The target is the serine-protein kinase RsbW from Ignavibacteria. The site of interest spans a helix, neighbouring strands and nearby loops, and mixes charged side chains with hydrophobic ones. The binder was a 113-residue nanobody that reached it with all three CDR loops.

Target sequence: MKIREYKILSDYKEVTPVCKSIRLFCLKEDFNTSDCNEVEICLIEALNNIIRHAYKEDFTKNIEIDVKISGSDLEIRLTDTGIPRKNFSKPKLEFDPKDIENLPEGGMGLYIIDQLMDEIFYNTNNGVNIFYMKKRFSKPAAV

Starting nanobody: QVQLVESGGGLVQPGRSLRLSCAASGYTISNVKMAWYRQAPGKQRELVASITIFGSTNYADSVKGRFTISRDNGKNTVYLQMNSLKPEDTAVYYCNVEARDYWGQGTQVTVSS

Predicted starting complex, target first:
């Protein structure tokens, strides 16, 4: 079991470096590149969502990131104290490319996370928001 | 303790329908991707259908258009509606929690004249 903990400012400048660090952590644990890239994508979407919606781009706030690797399992927990998400449900993912006015610009993050992760959980308690993602890595044909 | 209990299998004639159920206890499935697998005698277990946390579905080519996976999170249950059954669908069907590698005991489906 290996654990990494991060505390970053809720600022877009902090997103790419921390996501790259976590991707490298996954690669060091010998997980395939495709799965590690998917983790990075999901992290970027989730962190941008917190910055944009929970903190309304108040770049003085903090986001805590807890990463745990156990065997073939990766778990990520994002903690914020911003405005809680009220609609944690299926994004509208079918869109007509001819209907430009209704393209789901900002809502595609949860769709991507839903497609790529094996477990997703969101909880709000006493002003603390926790977003949880788990991915079980694909391994070459072993057991 | 976590249990996944499949039910609804049986012996049916070709062209008929069955509905499988997978009831979970000791574990809330609303936050996890769920899947149905099947294993015929002498063959490897294969994915039949999966459903994501938010309800997106995926199907093996051999069952697409005939089978439908669904979930009822209020009942902590996953379903597999199997229409237009063929002898090739004969197998033990297993429910699976992909994130935890949890498996049910399986339910036998036999399609024969």
């Amino acid at each position: 079991m290996k654990i990494r903990e991060y505390k970053i400012l809720s600022d877009y400048k902090e997103v790419t470096p921390v996501c790259k660090s976590i991707r490298l952590f996954c690669l060091k644990e010998d997980f395939n590149t495709s799965d590690c890239n998917e983790v990075e994508i999901c992290l970027i979407e989730a962190l941008n969502n917190i910055i944009r919606h929970a903190y309304k781009e108040d770049f003085t706030k903090n986001i805590e990131i807890d990463v745990k690797i156990s065997g073939s399992d990766l778990e990520i927990r994002l903690t914020d104290t911003g405005i809680p998400r009220k609609n944690f449900s299926k994004p509208k993912l079918e869109f007509d490319p001819k209907d430009i006015e209704n393209l789901p610009e900002g809502g595609m993050g949860l769709y991507i996370i839903d497609q790529l992760m094996d477990e997703i959980f969101y909880n709000t308690n006493n002003g603390v928001n926790i977003f949880y993602m788990k991915k079980r890595f694909s391994k070459p044909a072993a057991v | 303790q976590v249990q996944l209990v499949e039910s609804g299998g049986g012996l049916v004639q070709p062209g008929r329908s069955l509905r499988l159920s997978c009831a979970a206890s000791g574990y809330t499935i609303s936050n996890v991707k769920m899947a149905w697998y099947r294993q015929a005698p002498g063959k490897q277990r294969e994915l039949v259908a999966s459903i994501t946390i938010f309800g997106s579905t995926n199907y093996a080519d051999s069952v697409k258009g005939r089978f439908t996976i669904s979930r009822d999170n209020g009942k902590n249950t996953v379903y597999l509606q199997m229409n237009s059954l063929k002898p090739e669908d004969t197998a033990v069907y297993y429910c699976n929690v992909e994130a935890r590698d949890y498996w049910g005991q399986g339910t036998q489906v036999t399609v024969s004249s």

Residues are numbered sequentially along each chain, not by an antibody scheme. All structures and binding effects here were computed, not measured. Each mutant made one swap in the current lead, initially the starting nanobody, and was compared with it.

## Mutant 1: A99V

For the A99V mutant, predicted binding was far worse. The binder's Ala99, in CDR3, had rested against the target's Asp118 and hydrogen-bonded to Lys134 through its backbone. Valine gave no reliable pose, so the cause is uncertain, but its branched side chain may have been too bulky.

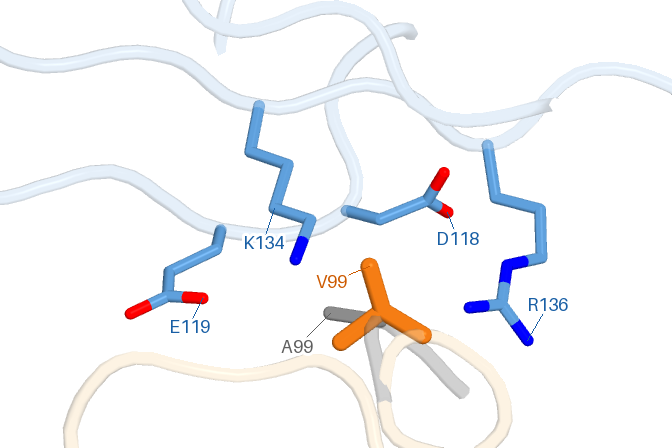
A99V near the target's Asp118 and Lys134, with the old side chain gray, the new one orange and target residues blue. The close-ups each come from a single predicted structure, whose polar contacts are dashed; the text follows the consensus of the predictions, so the two can differ.

## Mutant 2: F54W

F54W sharply weakened modelled binding. In CDR2, the binder's Phe54 had nestled among the target's Phe88, Ser89, Lys90, Pro91, Leu110 and Asp114. Tryptophan could not be docked with confidence, and its larger ring may not have fitted that enclosure.

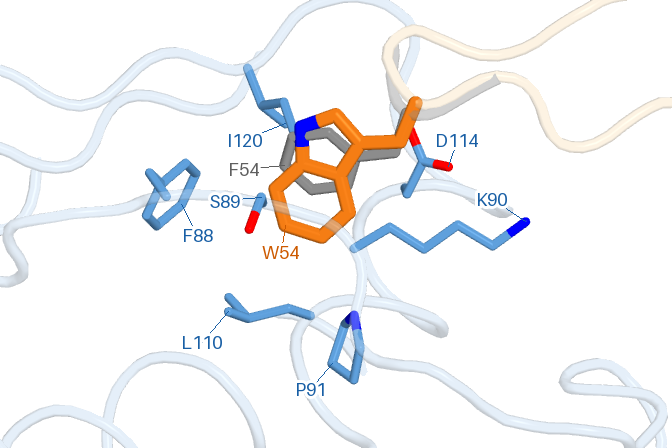
F54W among target residues including Phe88, Lys90, Leu110 and Asp114.

## Mutant 3: Y27G

Y27G yielded a much looser predicted binder. The binder's Tyr27, in CDR1, had only grazed the target's Glu119, which hardly explains the loss of a credible pose. Perhaps tyrosine supported the loop's shape and glycine left it too flexible.

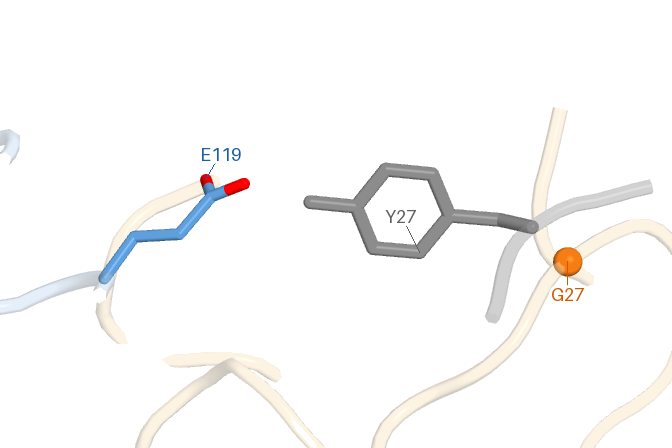
Y27G beside the target's Glu119.

## Mutant 4: N31Y

With N31Y applied, expected binding was greatly reduced. The binder's Asn31, in CDR1, had shared a backbone-to-backbone hydrogen bond with the target's strand residue Ile120. Tyrosine can make that bond too, but no dependable complex emerged, possibly because its ring kept the backbones apart.

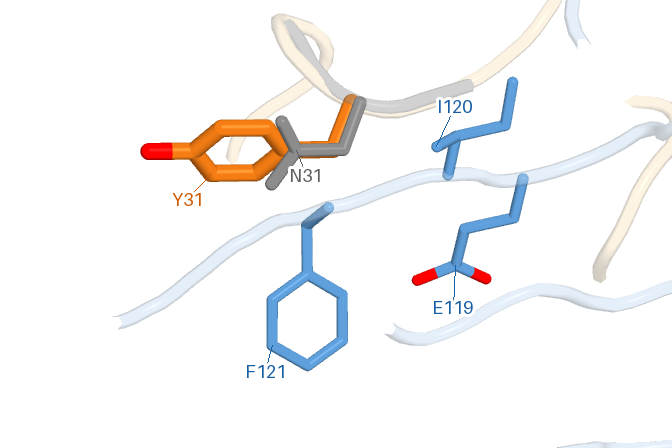
N31Y near the target's Glu119, Ile120 and Phe121.

## Mutant 5: A99K

A99K badly hurt predicted binding. Lysine might have paired with the target's Asp118, which the binder's alanine had touched, but the model found no convincing pose. Together with the valine result, this suggested little room at position 99.

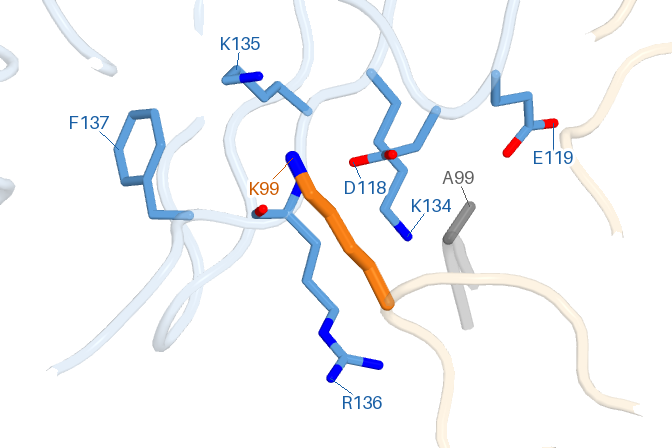
A99K laid onto the earlier design's pose, near the target's Asp118, Lys134 and Arg136.

## Mutant 6: K33Y

The binder with K33Y fell far behind the current lead in the predictions. Its Lys33, in CDR1, had lain against the target's Asp118, their backbones hydrogen-bonded. Tyrosine left the pose uncertain, perhaps because a rigid, neutral ring suited this acidic spot less than a flexible, positive chain.

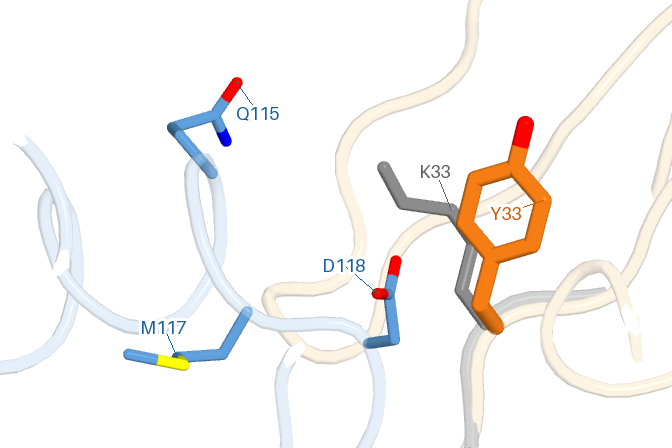
K33Y laid onto the earlier design's pose, near the target's Gln115, Met117 and Asp118.

## Mutant 7: E98K

For the E98K mutant, predicted binding was better. The binder's Glu98, in CDR3, had held a negative charge close to the target's Asp118. Lysine settled against that aspartate instead, probably replacing repulsion with attraction. The binder's Lys33 also gained a hydrogen bond to the backbone of the target's Gln115. This mutant became the current lead.

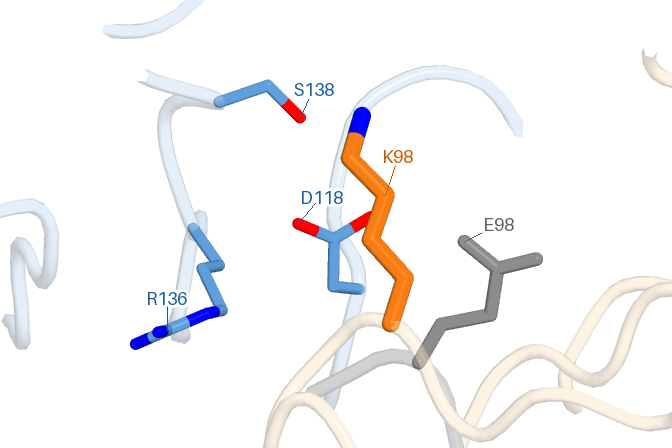
E98K near the target's Asp118, Arg136 and Ser138.

## Mutant 8: R100E

R100E improved modelled binding over the current lead. The binder's Arg100, in CDR3, had sat near the target's similarly charged Lys134, whereas glutamate formed a salt bridge with it. That apparently outweighed bringing a negative charge near the target's Asp73 and Glu119. The swap was kept alongside E98K.

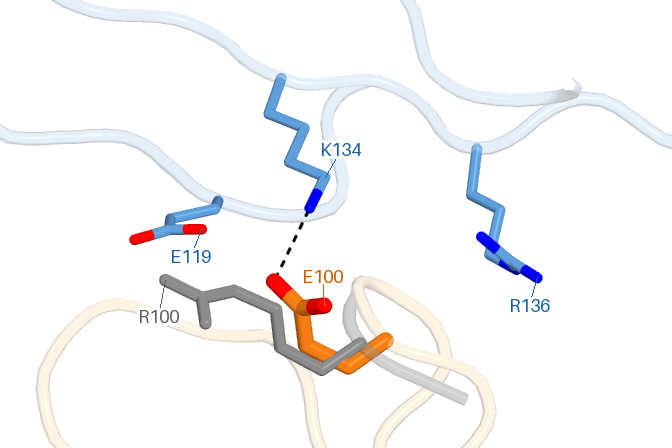
R100E near the target's Glu119, Lys134 and Arg136.

## Mutant 9: I53V

I53V yielded a tighter predicted binder. At this CDR2 position, both residues touched the target's Ile120 and made a backbone hydrogen bond to Asp114, so the contacts did not explain the gain. Valine, one carbon smaller, may have fitted more comfortably. It joined the two charge swaps in the current lead.

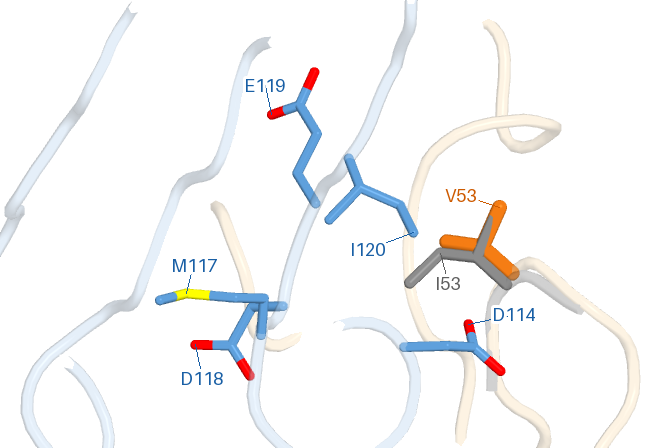
I53V near the target's Asp114 and Ile120.

## Mutant 10: K33R

With K33R applied, expected binding was about the same. Arginine kept lysine's hydrogen bonds to the backbones of the target's Gln115 and Asp118, adding one to the Met117 backbone and a salt bridge with Asp118. The binder's Lys98 also reached the backbone of the target's Arg136. The extra contacts brought no clear benefit, so lysine stayed.

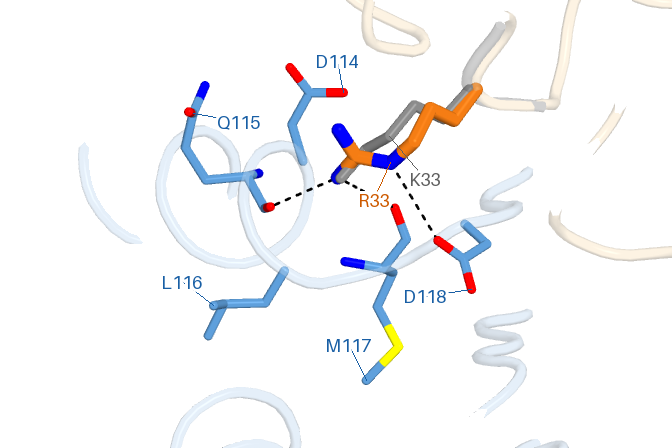
K33R near the target's Gln115, Met117 and Asp118.

## Mutant 11: N58K

N58K neither helped nor hurt predicted binding appreciably. The binder's Asn58, in CDR2, had no consistent contact with the target, and lysine merely brushed the target's Gln115. The position seemed too peripheral to matter much, and the swap was dropped.

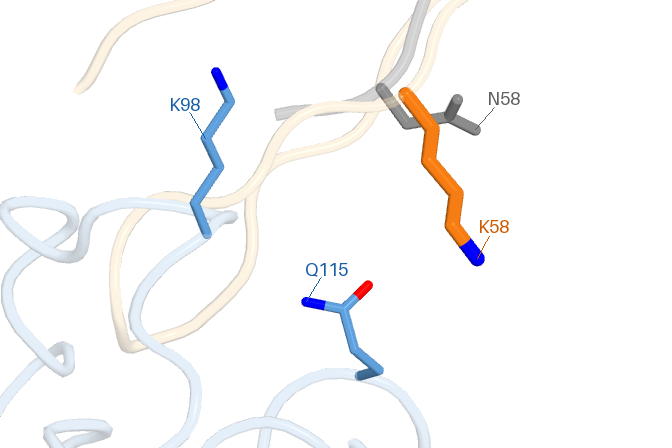
N58K with the target's Lys98 and Gln115.

## Mutant 12: S56N

The binder with S56N roughly matched the current lead in the predictions. Its Ser56, in CDR2, had hydrogen-bonded to the target's Gln115. Asparagine bonded to the target's Lys90 and Asp114 instead, and leaned on Lys90 and Tyr111. One polar arrangement seemed as good as the other, and serine remained.

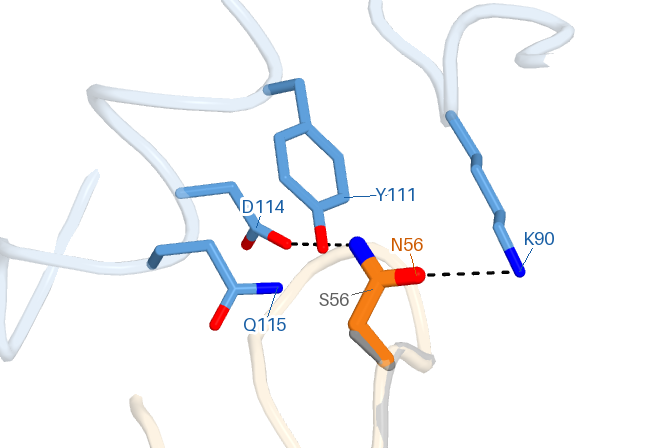
S56N near the target's Lys90, Tyr111, Asp114 and Gln115.

## Mutant 13: T52Y

For the T52Y mutant, predicted binding was far worse. The binder's Thr52, in CDR2, had hydrogen-bonded to the target's Asp114. Tyrosine pressed against Asp114 and Gln115 without that bond. The binder's Lys33 and Ser56 both lost their bonds to Gln115, and Phe54 lost touch with the target's Lys90. The ring probably displaced its neighbours, and a new bond from the binder's Lys98 to the target's Arg136 backbone did not compensate.

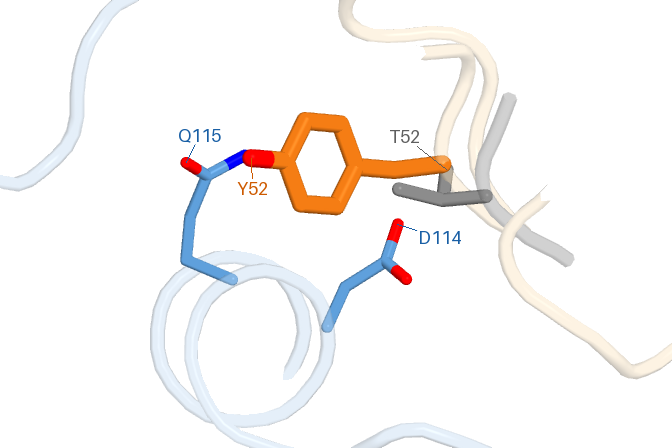
T52Y beside the target's Asp114 and Gln115.

## Mutant 14: K98D

K98D made modelled binding deteriorate sharply. In the current lead, the binder's Lys98 formed a salt bridge with the target's Asp118, and aspartate replaced this with two neighbouring negative charges. Both acidic residues tried here fared worse than lysine, pointing to charge as the cause.

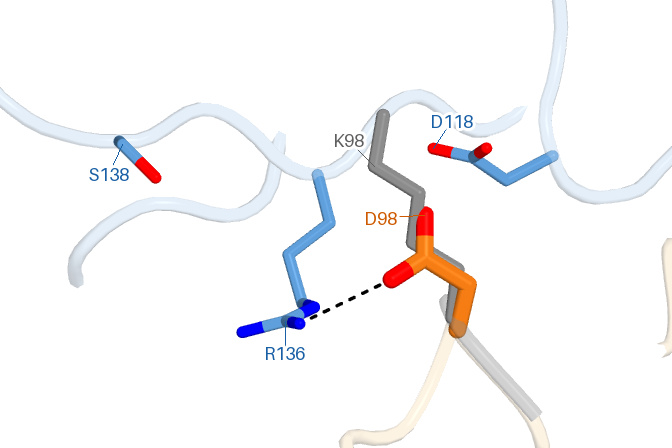
K98D near the target's Asp118, Arg136 and Ser138.

## Mutant 15: V32S

V32S yielded a much looser predicted binder. The binder's Val32, in CDR1, had packed against the target's Glu119, while serine only skimmed Asp118 and Glu119. The salt bridge from the binder's Lys98 to Asp118 vanished too. Valine's nonpolar bulk may have steadied this part of the interface.

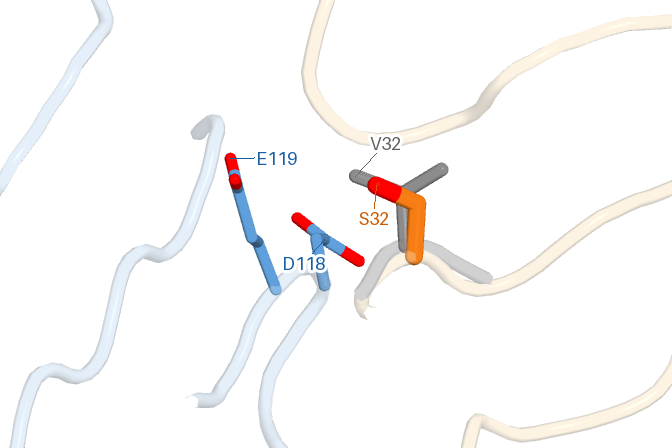
V32S beside the target's Asp118 and Glu119.

## Mutant 16: E100R

With E100R applied, expected binding was reduced. Restoring the binder's arginine gave a salt bridge with the target's Glu119, and the binder's Asp101 gained one with the target's Arg136. But the bridge to the target's Lys134 gave way to like charges again. As in mutant 8, complementing Lys134 appeared to matter more, so glutamate stayed.

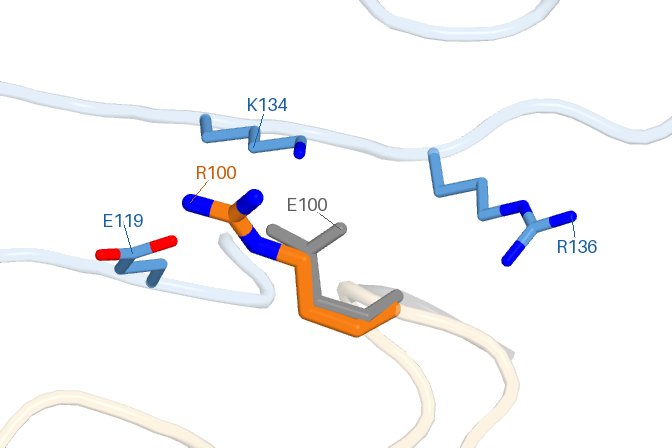
E100R near the target's Glu119, Lys134 and Arg136.

## What this target wants

The best design carried I53V, E98K and R100E. It had a confidently modelled interface and was predicted to bind far better than the starting nanobody.

Final nanobody: QVQLVESGGGLVQPGRSLRLSCAASGYTISNVKMAWYRQAPGKQRELVASITVFGSTNYADSVKGRFTISRDNGKNTVYLQMNSLKPEDTAVYYCNVKAEDYWGQGTQVTVSS

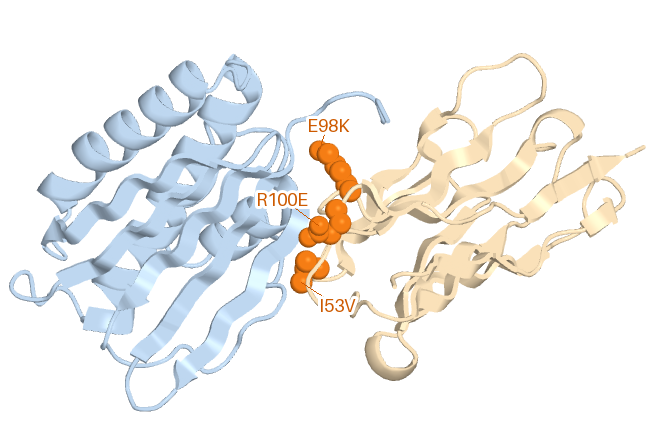
The final complex, with the target pale blue, the binder pale orange and the side chains changed from the start as orange spheres.

The predictions favored matched charges in CDR3: lysine at binder position 98 facing the target's Asp118, and glutamate at 100 facing Lys134. Between them, position 99 did best as a small alanine.

In CDR1, they favored keeping Asn31 and a long, positive lysine or arginine at 33, whose backbones bonded to the target's Ile120 and Asp118. Val32 supplied packing between them, and Tyr27 was worth keeping despite its faint contact.

In CDR2, they favored a compact hydrogen-bonding threonine at 52 for the target's Asp114, valine at 53 against Ile120, and phenylalanine at 54 beside Phe88 and Leu110. Position 56 accepted serine or asparagine, and lysine at 58 made little difference.

The swaps to avoid, by these predictions, were larger residues at binder positions 52, 54 and 99, tyrosine at 31 or 33, glycine at 27, serine at 32, an acid at 98 and arginine at 100. Adding contacts did not by itself improve predicted binding, while matching charge and size did.